# Designing a minibinder against an archaeal PD-(D/E)XK endonuclease-like protein

The target is a PD-(D/E)XK endonuclease-like domain-containing protein from Archaea.

Target sequence: MQKIDDIHGTEIRLYSNEMKLAGTADCIAKYDGELSIIDYKTKRSNQQEEWMTEHFIQATAYSEMFAELTGIDVNQIVILVSSEKNTRMEFIKKAEDYRGLLTQRLNQFYEILP

Starting binder: SLDDLKDYYEFLGVLALKVDGKVYPLPFVVDKDGEVHPLPEYISNPVDSWEEAFDKMDEYEEEIEKKLNQ

Folding the sequences together gives this model.
Amino acid sequence: MQKIDDIHGTEIRLYSNEMKLAGTADCIAKYDGELSIIDYKTKRSNQQEEWMTEHFIQATAYSEMFAELTGIDVNQIVILVSSEKNTRMEFIKKAEDYRGLLTQRLNQFYEILP
Amino acid sequence: SLDDLKDYYEFLGVLALKVDGKVYPLPFVVDKDGEVHPLPEYISNPVDSWEEAFDKMDEYEEEIEKKLNQ
């Protein structure tokens, strides 16, 4: 069965004037029939979910940027990991669950800028 | 520093932030404990547009990945 379908784009440059933030999303497409932010990672070892929080935050930012630019809401986040131990892992999250953490991370980053 | 993180990091991220009309590419590293380490040495040359920032973000990502994987 094919999980990824209906690709809207790859290496998509996204920005948000409201968040004053930009980034590049790996893939926006349907995953198991649901439009998703899909991120591909290669890691040295197998990953635990708690180590993946920053990936979920990053993908949540892409969801918000995409919605601002297009008016299309994407709530599913899919992180696909291929480890050097030849293990494939799948992490599926809802962007809505990470919006608070995204706001906190952005505030931390803005404290660094002039 | 980046050299201190070579054996400890989990992933490299790059984003850009806008302050007062200037856009600052901001690479950051997340370590194995989940802590975020911004790399402020890369913010000294802001640009005037998102488009210019994306070019810088790509350059910084490639440069930093080389350093982290050596």
């Amino acid at each position: 069965m094919q999980k990824i379908d209906d690709i809207h784009g790859t290496e998509i440059r996204l920005y948000s004037n409201e968040m004053k933030l930009a980034g590049t999303a790996d893939c926006i497409a349907k995953y198991d029939g649901e439009l998703s932010i899909i991120d591909y990672k290669t890691k040295r070892s197998n990953q635990q979910e708690e180590w993946m929080t920053e990936h979920f935050i990053q993908a949540t930012a892409y969801s918000e940027m995409f919605a601002e630019l297009t008016g299309i809401d994407v709530n599913q986040i899919v992180i696909l990991v291929s480890s050097e131990k030849n293990t494939r892992m799948e992490f599926i999250k809802k962007a809505e669950d990470y919006r608070g953490l995204l706001t906190q991370r952005l505030n931390q980053f803005y404290e660094i800028l002039p | 520093s980046l050299d201190d993180l070579k054996d400890y990091y989990e992933f490299l991220g790059v984003l850009a932030l806008k302050v007062d009309g200037k856009v600052y590419p901001l690479p950051f590293v997340v370590d194995k404990d989940g802590e975020v380490h911004p790399l402020p040495e890369y913010i000294s040359n802001p640009v005037d547009s998102w488009e210019e920032a994306f070019d810088k973000m790509d350059e910084y990502e490639e440069e930093i990945e080389k350093k982290l994987n050596q």

All structures and binding effects described here come from computation, not from measurement.

## M57K

Met57, in the binder's third helix, only grazes target Ala22 and Gly23. What does lysine do there?

Prediction: The mutant is expected to bind far worse than the starting design, and no reliable complex emerges. So light a contact hardly explains this, though a charge may be poorly tolerated in a partly buried spot.

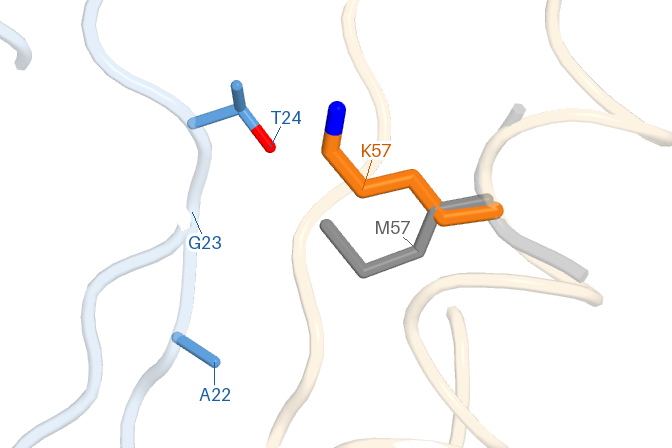
M57K beside target Ala22, Gly23 and Thr24, with the old side chain gray, the new one orange and the target's residues blue. In every panel, a dashed line is a polar contact in that particular model; the discussion ignores those that don't recur across predictions.

## L17A, K18F, W50Y and K56L

In the binder's first strand, Leu17 rests on target Leu21, Phe109, Tyr110 and Leu113, and Lys18 pairs backbones with target Lys20. In the third helix, Trp50 covers target Tyr15 and Lys20 to Ala22 and hydrogen-bonds to Asn17, while Lys56 has no steady partner. What if all four change?

Prediction: Binding is predicted to be worse. Phe18 keeps the backbone pairing, but Ala17 reaches only target Leu113, and Tyr50 only Tyr15 and Ala22. The smaller side chains probably leave hydrophobic surface uncovered.

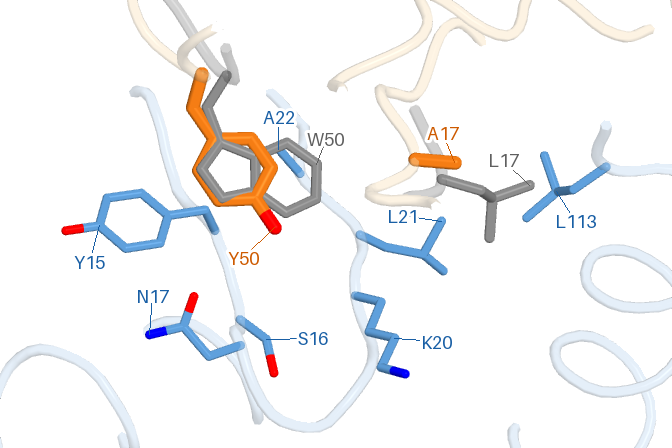
W50Y and L17A with target Tyr15, Asn17, Lys20, Leu21, Ala22 and Leu113.

## K18I

Binder Lys18 lies against target Lys20 as well as bonding to its backbone. How does isoleucine alone fare?

Prediction: Modelled binding is far worse, with no dependable placement on the target. A branched, nonpolar side chain may suit this spot beside a lysine poorly, but no contacts are available to confirm that.

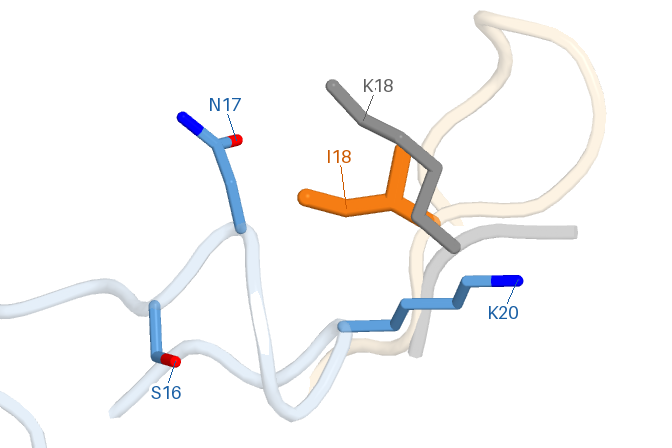
K18I near target Ser16, Asn17 and Lys20.

## Y9F, E10D, A16L and V19L

Binder Tyr9, in a loop, has no steady contact. Along the first strand, Glu10 hydrogen-bonds to target Lys43 and Gln47, Ala16 pairs with Ala22, and Val19 touches Tyr110 and Leu113. What follows from these substitutions?

Prediction: This mutant is predicted to bind worse. Leu16 adds packing on target Ala22, but Asp10 loses the hydrogen bonds and Leu19 misses Tyr110. Binder Phe11 also leaves target Glu54 and His55, so the strand may sit less snugly.

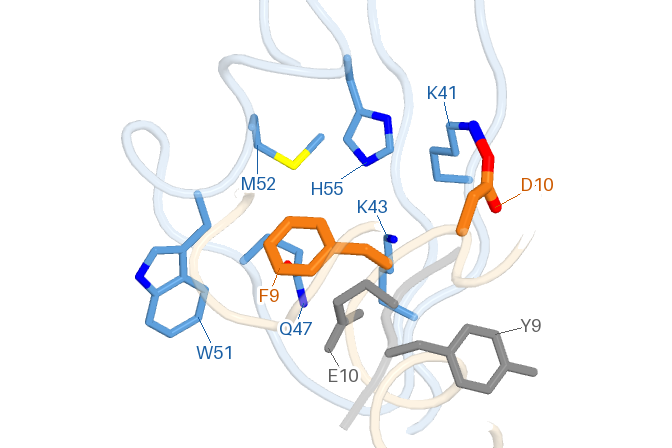
E10D and Y9F near target Lys41, Lys43, Gln47 and His55, with the old binder laid onto the new pose.

## A16D, K18M, V30H and I43D

Binder Ala16 and Lys18 pair with the target's strand, Val30 in the second strand meets target Glu54, and Ile43 in the second helix meets Leu113. What happens when they are replaced together?

Prediction: The computed result is far worse binding, without a credible complex. Aspartate is a poor strand former and a poor neighbor for leucine, so either new aspartate could contribute.

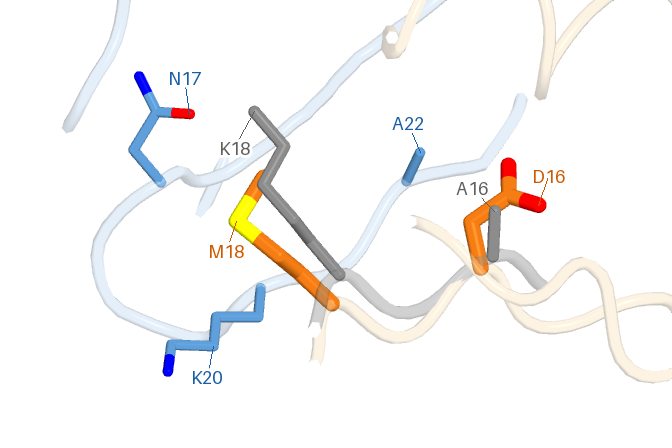
A16D and K18M beside target Asn17, Lys20 and Ala22.

## G13S, L17E, V19I and W50L

Gly13, in the binder's first strand, brushes target Gln58. Leu17 and Val19 share target Tyr110 and Leu113, and Trp50 spans Tyr15 to Ala22. How does this set fare?

Prediction: It is predicted to bind worse, and its position on the target is uncertain. Glu17 would bring charge into a hydrophobic patch and Leu50 would cover less than tryptophan, though neither is tested alone.

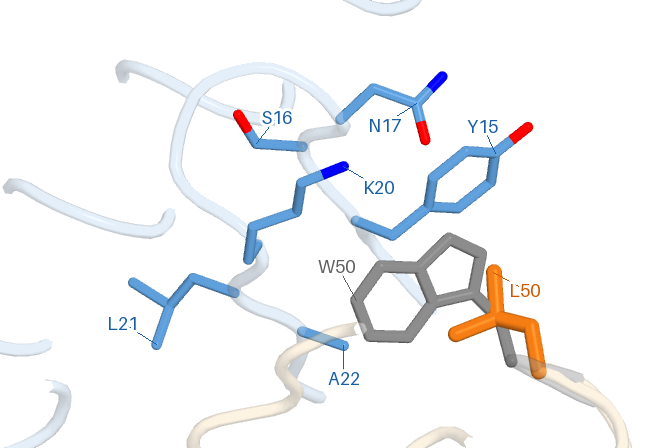
W50L among target Tyr15, Asn17, Lys20, Leu21 and Ala22.

## K6R, F11Y, F28A and D55N

Lys6, in the binder's first helix, skims target Arg44. Phe11 contacts target Glu54 and His55, Phe28 in the second strand leans on Phe109, and Asp55 in the third helix forms a salt bridge with Arg13. What do these substitutions bring?

Prediction: Far worse binding is expected, and no convincing pose forms. Removing the Phe28 ring, the most drastic change, may open a cavity beside target Phe109.

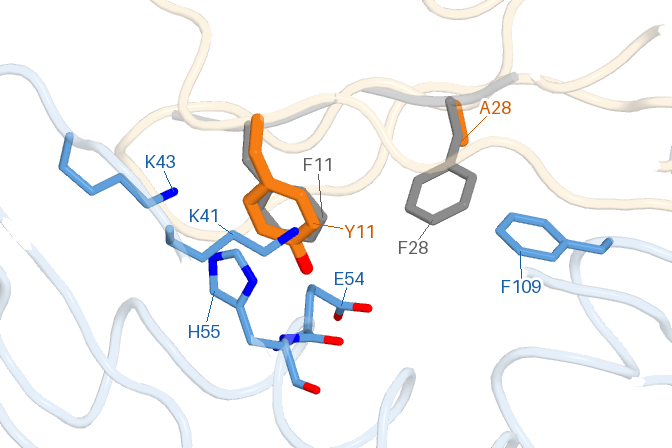
F11Y and F28A near target Lys41, Lys43, Glu54, His55 and Phe109, with the mutant laid onto the earlier design's pose.

## L26F

Leu26, in the binder's second strand, touches target Phe109. What does an aromatic ring do here?

Prediction: The mutant is predicted to bind far better and becomes the running best. Phe26 reaches both target Phe109 and Leu113, probably filling the space along that helix more fully. This apparently outweighs lost contacts from binder Pro38 to Phe109, Ile43 to Leu113 and Trp50 to Asn17.

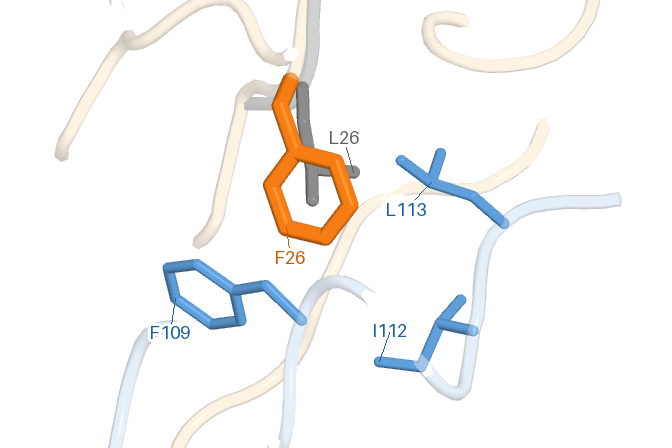
L26F against target Phe109, Ile112 and Leu113.

## G13E, V19K, V30I and D33N

With Phe26 in place, binder Gly13 still barely meets target Gln58, Val19 rests on Tyr110 and Leu113, and Val30 on Glu54. Binder Asp33, in a loop, has no steady partner. What if all four change?

Prediction: Modelled binding is better, and all four are carried into the new running best. Glu13 forms a salt bridge with target Lys41 and hydrogen-bonds to His55 and Gln58. Lys19 bonds to the backbone of target Leu113 and Pro114, Ile30 stays on Glu54, and Asn33 grazes Trp51. The added polar contacts plausibly help, but the credit cannot be divided.

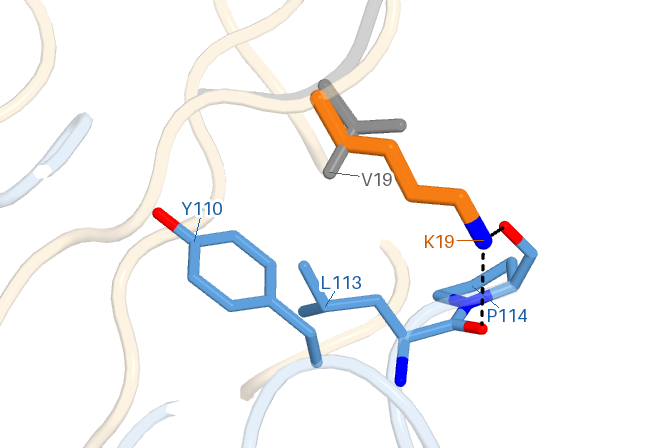
V19K beside target Tyr110, Leu113 and Pro114.

## K18E

Binder Lys18 still pairs with target Lys20 and lies against it. Does reversing the charge matter?

Prediction: Binding is predicted to stay about the same, so Lys18 remains. Glu18 keeps both interactions without gaining a salt bridge. Set beside K18I, this suggests that a long polar side chain matters more than the sign of its charge.

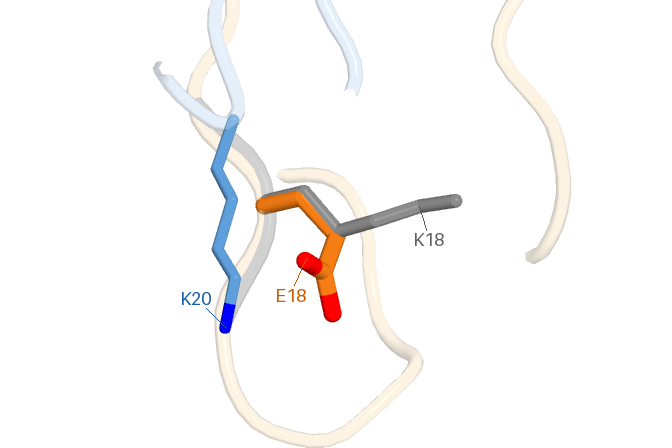
K18E next to target Lys20.

## Y9S, L15M, F26I and I43E

In the running best, Tyr9 hydrogen-bonds to target Arg44, first-strand Leu15 touches Leu21 and Gln58, Phe26 covers Phe109, Ile112 and Leu113, and Ile43 grazes Leu113. How do these replacements compare?

Prediction: Together they are expected to bind worse. Met15 extends to target Tyr62, but Ser9 loses Arg44 and Ile26 holds only Leu113. Losing the two aromatic rings is a likely cause.

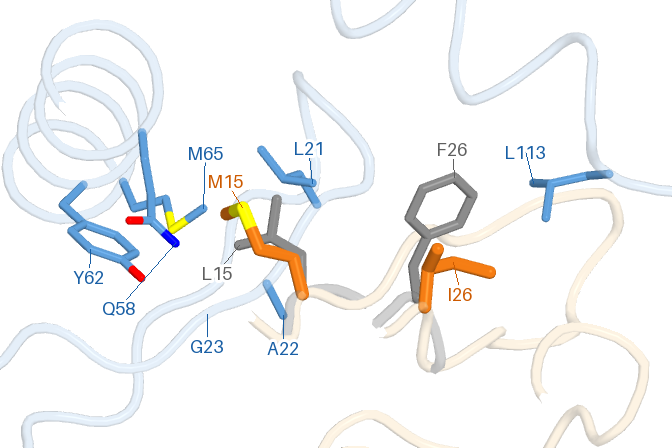
L15M and F26I with target Leu21, Gln58, Tyr62 and Leu113.

## F11Y

Binder Phe11 now sits among target Lys41, Lys43, Gln47 and His55. What does an added hydroxyl do?

Prediction: Computed binding is essentially unchanged, and Phe11 stays. Tyr11 keeps target Lys41 and His55 but gains no hydrogen bond, while binder Glu13 loses His55. Either ring seems acceptable.

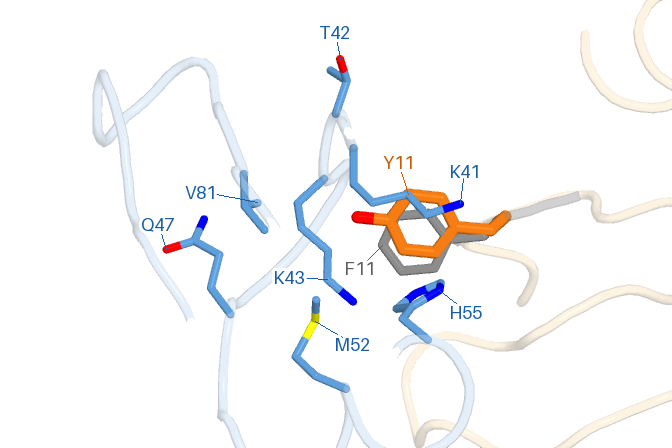
F11Y among target Lys41, Lys43, Gln47 and His55.

## K6I

Binder Lys6 makes only glancing contact with target Arg44. What about isoleucine?

Prediction: The mutant is predicted to bind about as well as the running best and is not kept. Ile6 has no steady target contact, and the loss of binder Asn69's hydrogen bond to Arg44 seems to cost little.

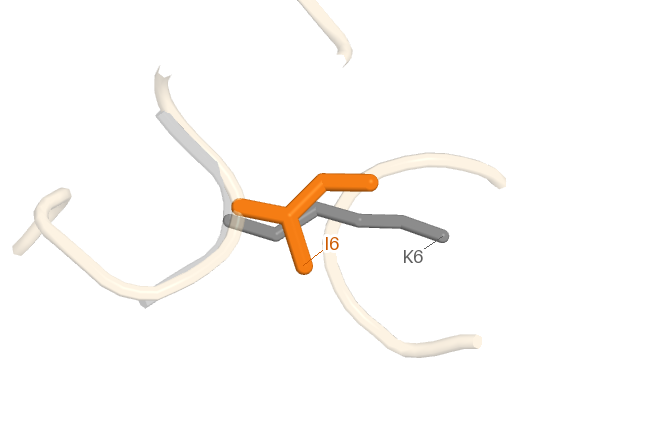
K6I, with no target residue close enough to be drawn.

## E10D

Binder Glu10 now hydrogen-bonds to target Ser45. What happens when it is shortened?

Prediction: No clear change in binding is predicted, so Glu10 stays. Asp10 forms a salt bridge with target Lys43 instead, perhaps an even trade between polar partners.

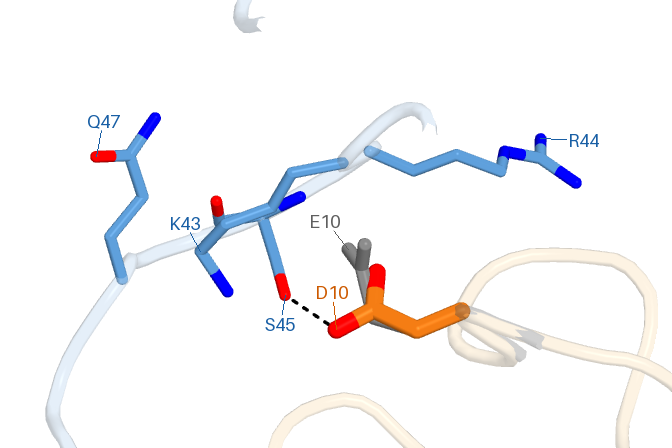
E10D near target Lys43, Arg44, Ser45 and Gln47.

## F26W

Binder Phe26 lies across target Phe109, Ile112 and Leu113. How does a larger ring fare?

Prediction: Tryptophan is predicted to bind worse. It touches the same target residues, so the contacts do not explain the drop. The site may fit phenylalanine closely, with leucine too small and tryptophan too bulky.

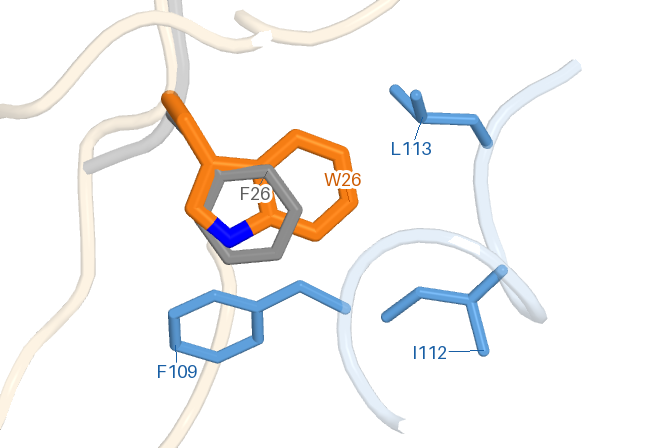
F26W against target Phe109, Ile112 and Leu113.

## Y9W, E13L, K18V and F54Q

Binder Tyr9 meets target Arg44, Glu13 bonds to Lys41, His55 and Gln58, and Lys18 pairs with Lys20. Phe54, in the third helix, covers target Arg13, Ala22 and Gly23. What does changing them all do?

Prediction: Modelled binding becomes far worse. Trp9 and Leu13 still touch the target but lose their polar bonds. Gln54 trades packing on target Ala22 and Gly23 for hydrogen bonds to Leu14 and Thr24. Val18 keeps the pairing, though it is branched and nonpolar like the earlier isoleucine. Any of these could contribute.

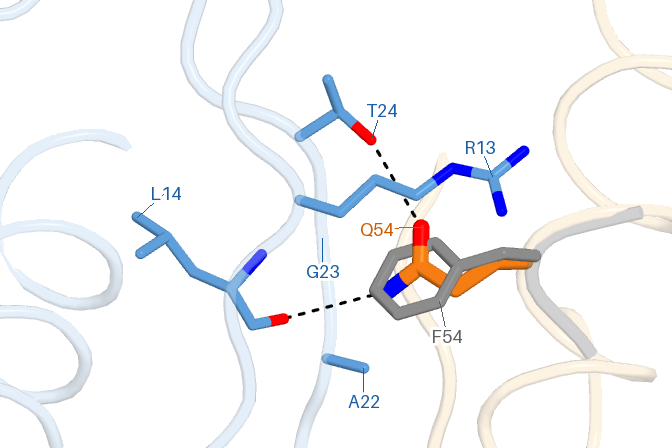
F54Q with target Arg13, Leu14, Ala22, Gly23 and Thr24.

## K6Y

What does tyrosine do in place of binder Lys6, which just brushes target Arg44?

Prediction: Expected binding is much the same, and the running best stands. Like isoleucine, Tyr6 finds no steady partner, suggesting that this position lies outside the working interface.

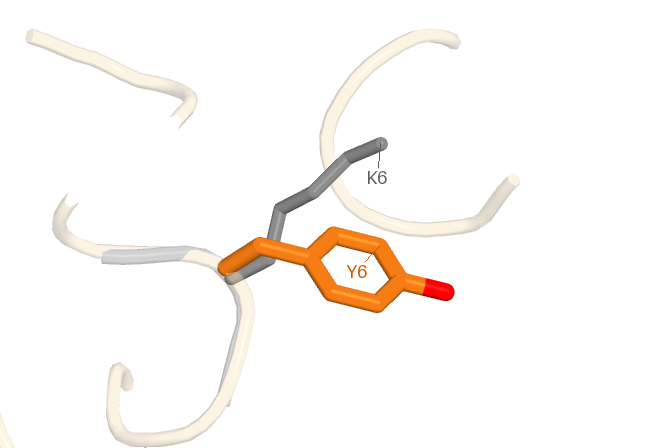
K6Y, with no target residue near enough to show.

## F11L, L15S, K18T and N69E

Binder Phe11 contacts target Lys41, Lys43, Gln47 and His55, Leu15 meets Leu21 and Gln58, and Lys18 lies along Lys20. Asn69, in the third helix, hydrogen-bonds to target Arg44. How does this combination fare?

Prediction: It is predicted to bind far worse. Leu11 keeps only target Lys41 and His55, Ser15 hardly reaches Leu21, Thr18 retains just its backbone pairing, and Glu69 loses Arg44. Thinner packing along the first strand is the likely reason.

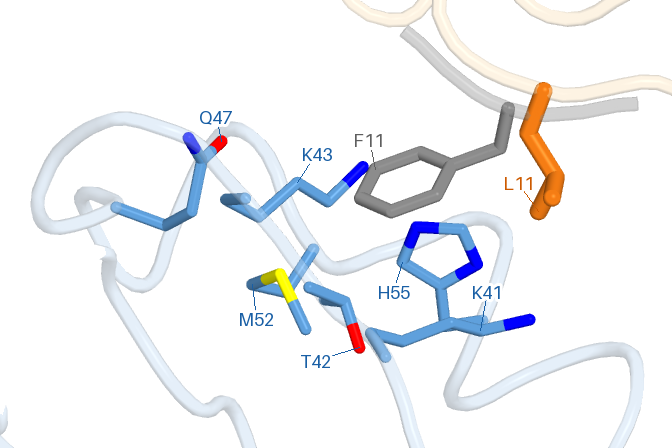
F11L among target Lys41, Lys43, Gln47 and His55.

## D55N

Binder Asp55 forms a salt bridge with target Arg13. What if its charge is removed?

Prediction: Computed binding holds about level, and Asp55 is retained. Asn55 barely reaches target Arg13, but binder Asp58 still pairs with that arginine, which may make the lost bridge dispensable.

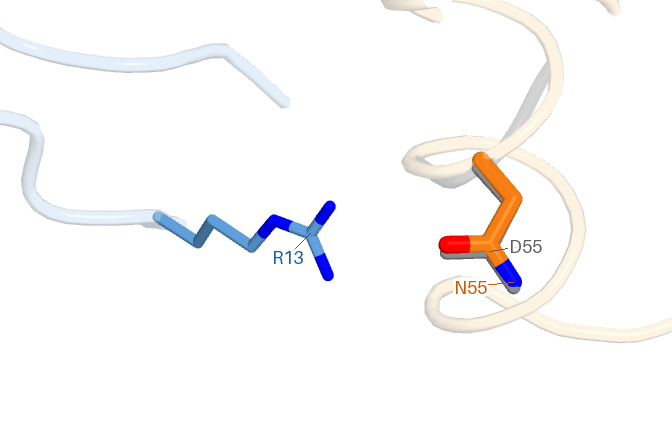
D55N beside target Arg13.

## The resulting design

The best design carries G13E, V19K, L26F, V30I and D33N. It forms a confidently modelled complex and is predicted to bind far better than the starting binder.

Final binder: SLDDLKDYYEFLEVLALKKDGKVYPFPFVIDKNGEVHPLPEYISNPVDSWEEAFDKMDEYEEEIEKKLNQ

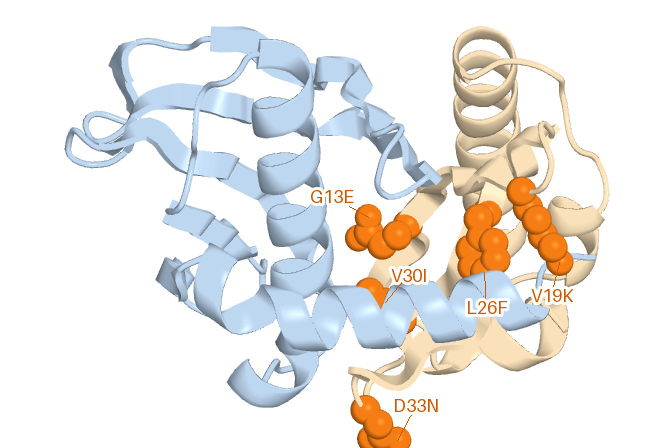
The whole final complex, with the target pale blue, the binder pale orange and the side chains that differ from the start as orange spheres.

## What this target wants from a binder

The predictions favor a binder strand that pairs with target Lys20 and Ala22 through positions 16 and 18, alongside hydrophobic cover for target Leu21, Phe109, Ile112 and Leu113. The clearest preference is phenylalanine at binder position 26, over both leucine and tryptophan. Leu15, Leu17 and Phe28 complete that cover, while Trp50 and Phe54 lie over the target's strands. Mutants that shrink these residues fare worse, though always with other substitutions present.

Around this core, the models favor an aromatic ring at binder position 11 and, as part of a group, Glu13 facing target Lys41, His55 and Gln58 and Lys19 reaching the target's C-terminal backbone. Position 18 accepts lysine or glutamate, and positions 6, 10 and 55 tolerate the single substitutions tried. The predictions argue against lysine at 57, isoleucine at 18 and, less directly, acidic side chains facing the hydrophobic patch.